# Reading a minibinder interface, one mutant at a time

A single tyrosine stands among several leucines in the binding site of our target, the UPF0122 protein HMPREF1992_00058 from Selenomonadaceae. A 90-residue minibinder meets this site with its third and fourth helices and the loop between them.

Target sequence: MERLYYLARLYDLYGGLLTGKQRECLRLHIAEDFSLAEIGEELDITRQAAHDNIRRAERALTEMEETLGLLARQQTQEHALAAVCAELRALREPIACADVRRIADELEQYTAQDDTKEVGE

Starting binder: SLLELARRRFSPGEKVTLESLIALVREYLGEEPSPRLIEALRRHLELVSSPLGMKGASPAERAERIVKVAEYLVDEDGADEAEEEAEENN

Predicted starting complex, target first:
């Protein structure tokens, strides 16, 4: 489960660099949850060939990430952004709260175009 | 190996361009790389040039990492090309 999720992340980044058979086998495995038998039927190859292509694709994606590190860098940027968002949510300055409420109230006016709703009820 | 050839052809710190990478692969193969391989090499360089890039890597380390992945693309292109030709003949 976590391994398949990790492989899916790598596939999103590096999948364009895989060769055709490796790419299709891994795609069916990760995105469609096909068994080896189902992959073999879909691509007209043996179960062993499907297994070998998946293992080679997994190894290739792993080696590309060990060499290039693009997923690790992406995750670092995601964590940094999340940390900034957490800092913003933790702000307690009175001045900022009043401004945020005024803007939120103003934005809600634009959502009330069709009076299908209960205002003041 | 392609990496060994690259060490002889690229100066330390030399920037790897698509043209220089294709020239390296051409010398390694002894023939013009296939259009499919050229496209894979192009995608590879676009990926490593993105904002995610290999931040912090020295120019020499960057070049070696780029060539190492390019070697994989060369090796797999040969195997995949033969398999695709068989499929087209069916």
């Amino acid at each position: 489960m976590e391994r398949l999720y990790y492989l899916a992340r790598l596939y999103d980044l590096y999948g364009g660099l895989l060769t055709g058979k490796q790419r299709e086998c891994l795609r069916l495995h990760i995105a469609e949850d096909f068994s080896l038998a189902e992959i073999g039927e879909e691509l007209d190859i043996t179960r062993q060939a499907a297994h070998d292509n998946i293992r080679r694709a997994e190894r290739a994606l792993t080696e590309m990430e060990e060499t290039l590190g693009l997923l690790a860098r992406q995750q670092t940027q995601e964590h940094a952004l999340a940390a900034v968002c957490a800092e913003l949510r933790a702000l307690r300055e009175p001045i900022a709260c009043a401004d945020v409420r005024r803007i939120a109230d103003e934005l809600e006016q634009y959502t009330a175009q069709d009076d299908t709703k209960e205002v003041g009820e | 190996s392609l990496l060994e050839l690259a060490r002889r052809r690229f100066s330390p710190g030399e920037k790897v361009t698509l043209e220089s990478l294709i020239a390296l692969v051409r010398e390694y193969l002894g023939e013009e790389p296939s259009p499919r391989l050229i496209e894979a090499l192009r995608r590879h360089l676009e990926l490593v040039s993105s904002p995610l890039g290999m931040k912090g890597a020295s120019p020499a380390e960057r070049a070696e990492r780029i060539v190492k992945v390019a070697e994989y693309l060369v090796d797999e292109d040969g195997a995949d090309e033969a398999e695709e030709e068989a499929e087209e003949n069916n």

All structures and binding outcomes here are computed, with no measurements behind them. Each mutant is made from, and compared with, the template, meaning the best design so far. Replacements and "positions" always belong to the binder.

## Mutant 1

Would L to M at position 37, with K to G at position 55, strengthen the binder's grip? L37 in helix 3 has no stable contact, while loop residue K55 rests against target R73.

No, the predicted grip weakens. No reliable binding arrangement emerges. Glycine may loosen the loop, but either replacement could be responsible.

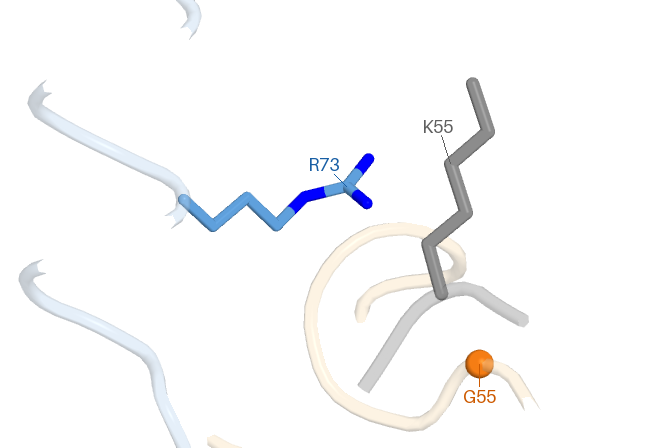
K to G at position 55, overlaid on the template's pose near target R73, with the old side chain gray, the new orange and target residues blue. Dashes in these pictures mark polar contacts in a single prediction; the text goes by what most predictions agree on, which may be fewer bonds.

## Mutant 2

Do L to M at position 73 and D to E at position 80 make a better binder? Both lie in helix 4, touching target L17 and T19 respectively.

Yes, a far better one is predicted, and it becomes the template. M73 stays against target L17. E80 hydrogen-bonds to target T19 and the backbone of K21 and Q22, probably helped by its longer reach. This comparison cannot divide the credit.

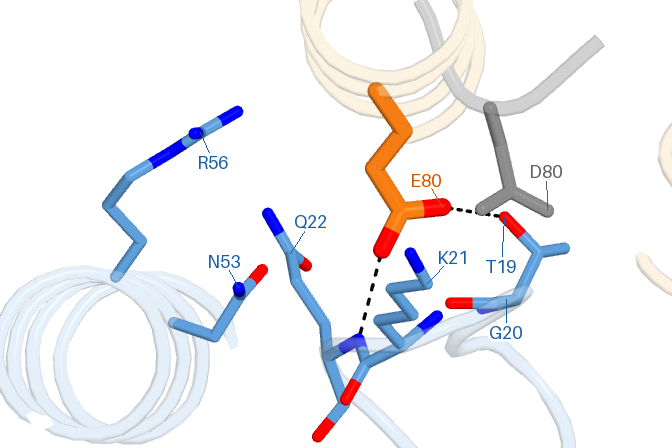
D to E at position 80, with target T19, G20, K21 and Q22.

## Mutant 3

What happens to binding with V to I at position 48 and E to W at position 76? V48 in helix 3 touches target L68. E76 in helix 4 hydrogen-bonds to target Q22 and forms a salt bridge with target R56.

Predicted binding falls sharply. The binder cannot be placed with confidence. Both replacements add bulk and tryptophan removes a charge, so either may hurt.

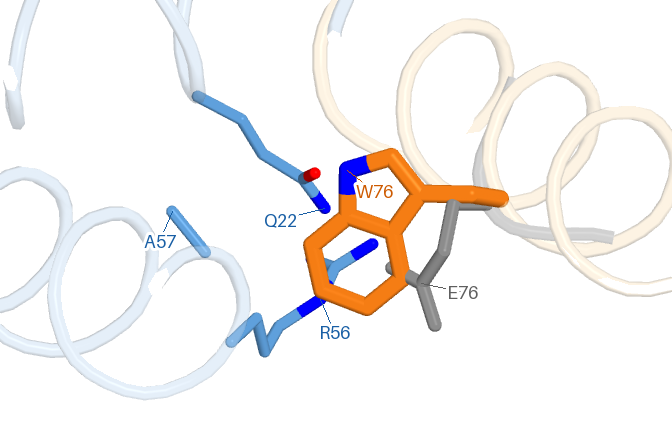
E to W at position 76, overlaid on the template's pose near target Q22 and R56.

## Mutant 4

If we introduce M to L at position 73, against target L17, does binding go down?

Yes, it is predicted to drop, so methionine stays. Leucine still touches target L17, but surrounding contacts shift, and binder A40 loses that same partner. Flexible, unbranched methionine may settle better here, which suggests it contributes to the gain in mutant 2.

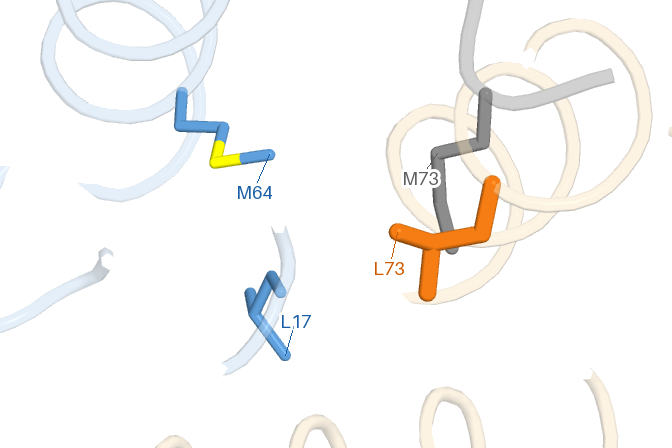
M to L at position 73, with target L17 and M64.

## Mutant 5

Does L to P at position 52 improve complementarity? This loop leucine lies against target R73 and Q74.

No, modelled binding worsens greatly. No dependable complex results. Proline probably restricts the loop's shape while removing leucine's reach.

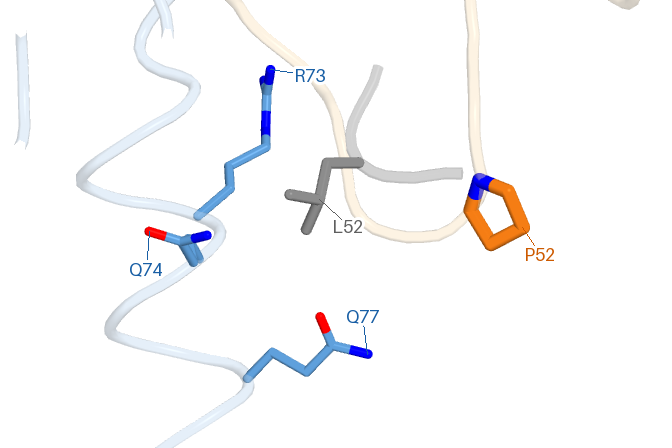
L to P at position 52, overlaid on the template's pose near target R73 and Q74.

## Mutant 6

Is there any binding benefit from A to T at position 40? This helix 3 alanine touches target L17.

None: it is a large predicted liability. The binder's placement becomes uncertain. A branched, polar side chain may fit poorly so close to the target's leucine.

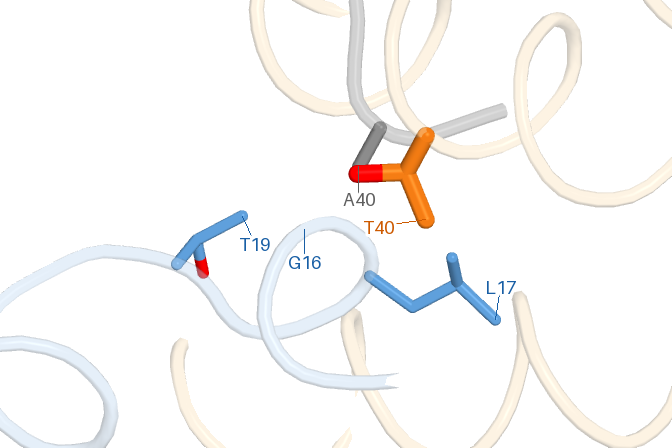
A to T at position 40, overlaid on the template's pose near target G16, L17 and T19.

## Mutant 7

Would V to I at position 48, alone this time, strengthen the grip? The valine sits against target L68.

No, the computed grip is much weaker. No convincing arrangement appears. One extra carbon seems to overfill a tight space, which could also account for mutant 3.

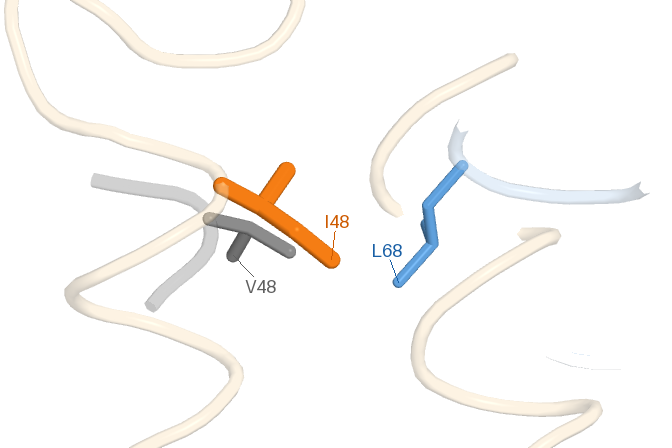
V to I at position 48, overlaid on the template's pose near target L68.

## Mutant 8

Does D to Y at position 77 make a better binder? This helix 4 aspartate hydrogen-bonds to target T19.

Yes, the prediction is far better, and this mutant becomes the template. Y77 lies against target L18 and T19 and hydrogen-bonds to the backbone of L18. Tyrosine likely suits this target loop because it adds a broad packing surface while still offering a polar group.

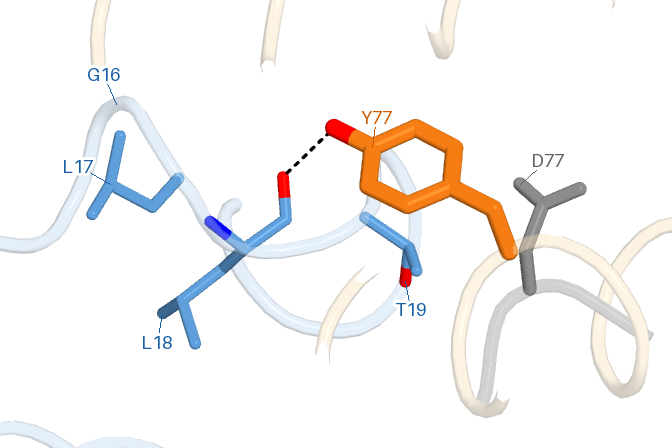
D to Y at position 77, with target L17, L18 and T19.

## Mutant 9

What happens to binding with E to R at position 76 and E to N at position 84? E76 pairs with target Q22 and R56, while E84, further along helix 4, only grazes target K21.

Binding is expected to fall steeply. The complex is too uncertain to read. Repulsion between the new arginine and target R56 is plausible, though position 84 may contribute.

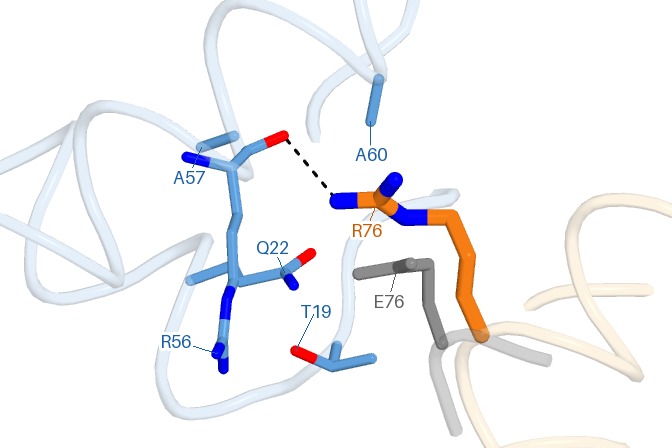
E to R at position 76, with target Q22 and R56.

## Mutant 10

If we introduce D to R at position 75, does binding go down? This helix 4 aspartate has no lasting target contact.

No, predicted binding holds steady, and the template stands. Arginine finds no partner either, which probably explains why the charge reversal is tolerated.

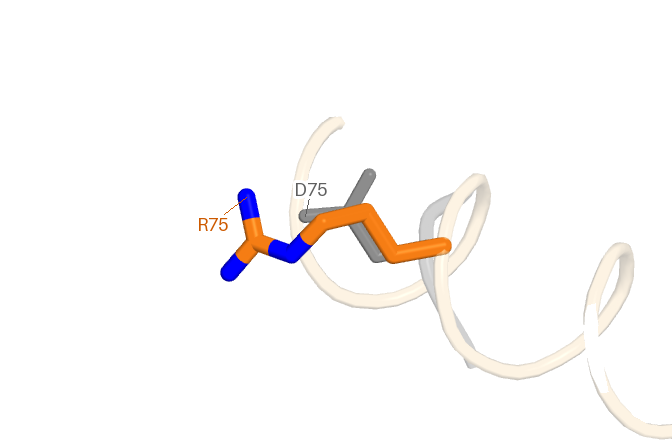
D to R at position 75, with no target residue close enough to draw.

## Mutant 11

Do V to I at position 69 and E to V at position 80 improve complementarity? V69 in helix 4 nestles against target M64, T67 and L68. E80 hydrogen-bonds to target T19 and the backbone of K21.

No, computed binding is much worse. I69 keeps the same partners, whereas V80 merely touches target T19. The lost hydrogen bonds are the likelier cause, although crowding by isoleucine remains possible.

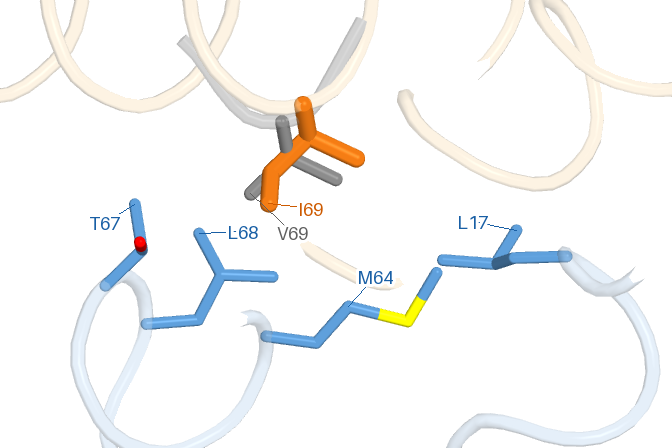
V to I at position 69, with target M64, T67 and L68.

## Mutant 12

Is there any benefit from T to S at position 17, a loop site with no regular target contact?

Neither benefit nor harm is predicted, so the template stays. Serine also remains off the interface, where losing a methyl group presumably matters little.

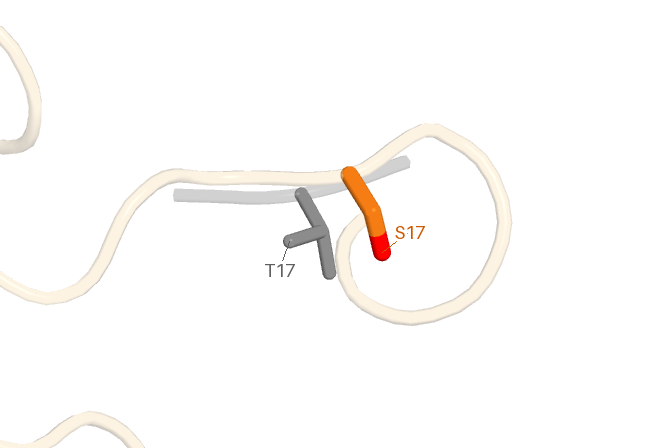
T to S at position 17, with no target residue close enough to draw.

## Mutant 13

Would E to D at position 87 strengthen the grip? This glutamate, late in helix 4, forms a salt bridge with target K21.

No, modelled binding stays roughly level, and the template is kept. The shorter aspartate loses the bridge, suggesting that this pairing adds little.

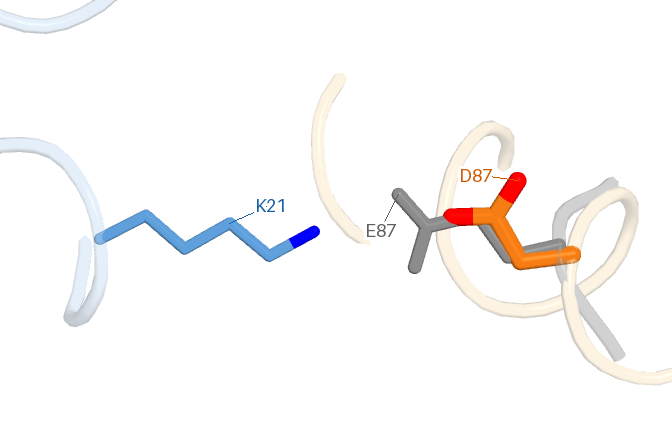
E to D at position 87, with target K21.

## Mutant 14

Do R to F at position 65 and E to W at position 84 make a better binder? In helix 4, R65 leans on target T67 and E84 brushes target K21.

No, a far worse one is predicted. Without a trustworthy complex, contacts cannot explain it. Either aromatic ring may be awkward beside these polar neighbours.

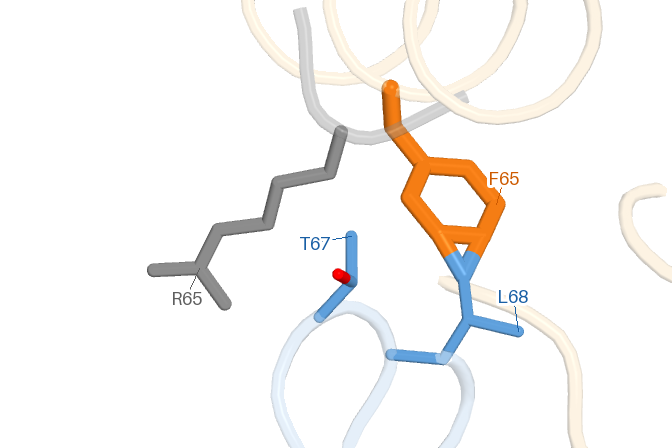
R to F at position 65, with target T67 and L68.

## Mutant 15

What happens to binding with L to A at position 52 and E to L at position 76? L52 touches target L70 and Q74, and its backbone hydrogen-bonds to target R73. E76 engages target Q22 and R56.

Predicted binding goes down. A52 keeps the backbone bond but loses the packing, and L76 trades its polar partners for target A60. Either loss could matter.

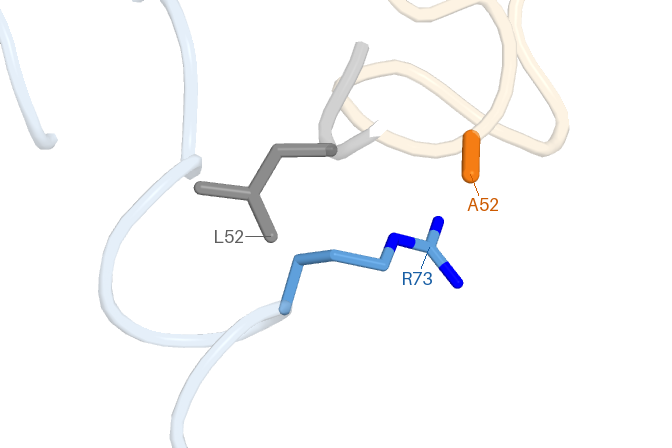
L to A at position 52 near target R73, with the template overlaid on the mutant's pose.

## Mutant 16

If we introduce R to D at position 43 and E to K at position 76, does binding go down? R43 in helix 3 hydrogen-bonds to the backbone of target G16, near the similarly charged target R23. E76 holds target Q22 and R56.

Yes, computed binding drops heavily. No reliable placement is found. Lysine may repel target R56, and losing the backbone bond could add to the cost.

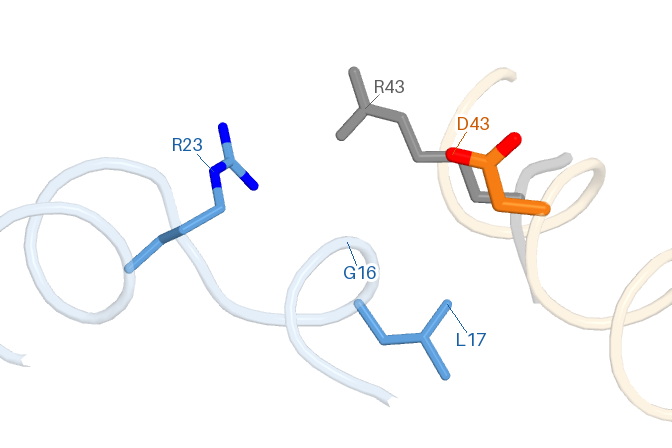
R to D at position 43, with target G16, L17 and R23.

## Mutant 17

Does K to L at position 55 improve complementarity? The loop lysine lies along target R73 and D114.

No, predicted binding is essentially unchanged, and the template remains. Leucine touches target R73 and Q113, so a side chain to rest against R73 may matter more than its charge.

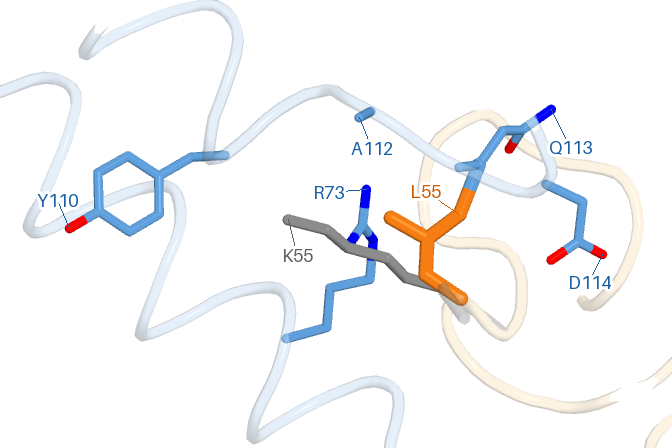
K to L at position 55, with target R73, Q113 and D114.

## Mutant 18

Is there any benefit from K to M at position 15 with Y to M at position 72? Loop residue K15 has no stable contact, while Y72 in helix 4 covers target A60 and E63.

No benefit is expected, and no harm, so the template stays. M15 remains off the interface. M72 keeps both partners and adds target M64, suggesting that the ring is dispensable.

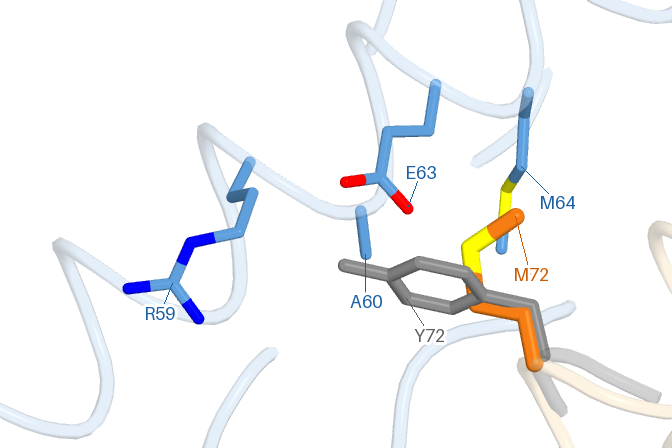
Y to M at position 72, with target A60, E63 and M64.

## Mutant 19

Would H to G at position 44 strengthen the grip? This helix 3 histidine presses on target L17.

No, the predicted grip weakens greatly. Glycine loses that contact, and binder K55 parts from target R73 and D114. A gap in the packing and a less stable helix may both contribute.

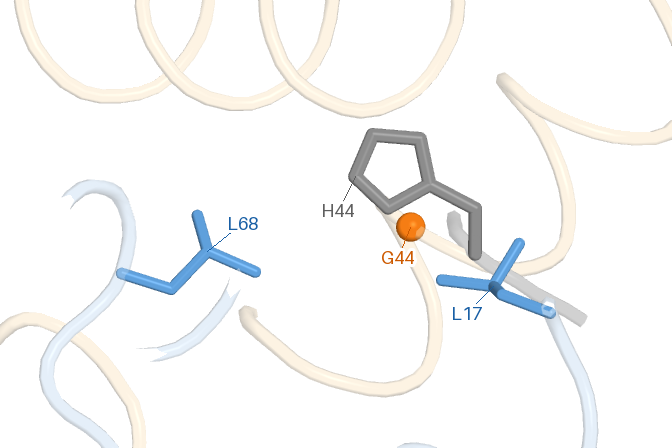
H to G at position 44, with target L17 and L68.

## What this target wants

The best design overall is mutant 8, predicted to bind far better than the start. It carries L to M at position 73, D to Y at position 77 and D to E at position 80.

Final binder: SLLELARRRFSPGEKVTLESLIALVREYLGEEPSPRLIEALRRHLELVSSPLGMKGASPAERAERIVKVAEYMVDEYGAEEAEEEAEENN

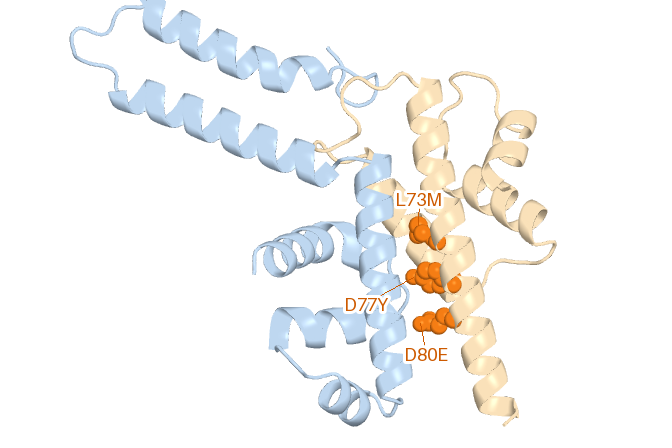
The final complex, with the target pale blue, the binder pale orange and side chains that differ from the start as orange spheres.

The predictions favor a helix 4 that offers flexible methionine at position 73 to target L17, tyrosine at 77 to target L18 and T19, and glutamate at 80 to target T19 and the nearby backbone. They also favor glutamate at 76, facing target Q22 and R56, although the evidence for 76 and 80 comes from paired replacements.

Against the target's leucines, they favor a close fit: small alanine at position 40, histidine at 44, valine at 48 and leucine at 52. Positions 15, 17, 55, 72, 75 and 87 each tolerate an alternative. The predictions argue against extra bulk at 40 or 48, glycine at 44, proline at 52 and, less certainly, positive charge at 76.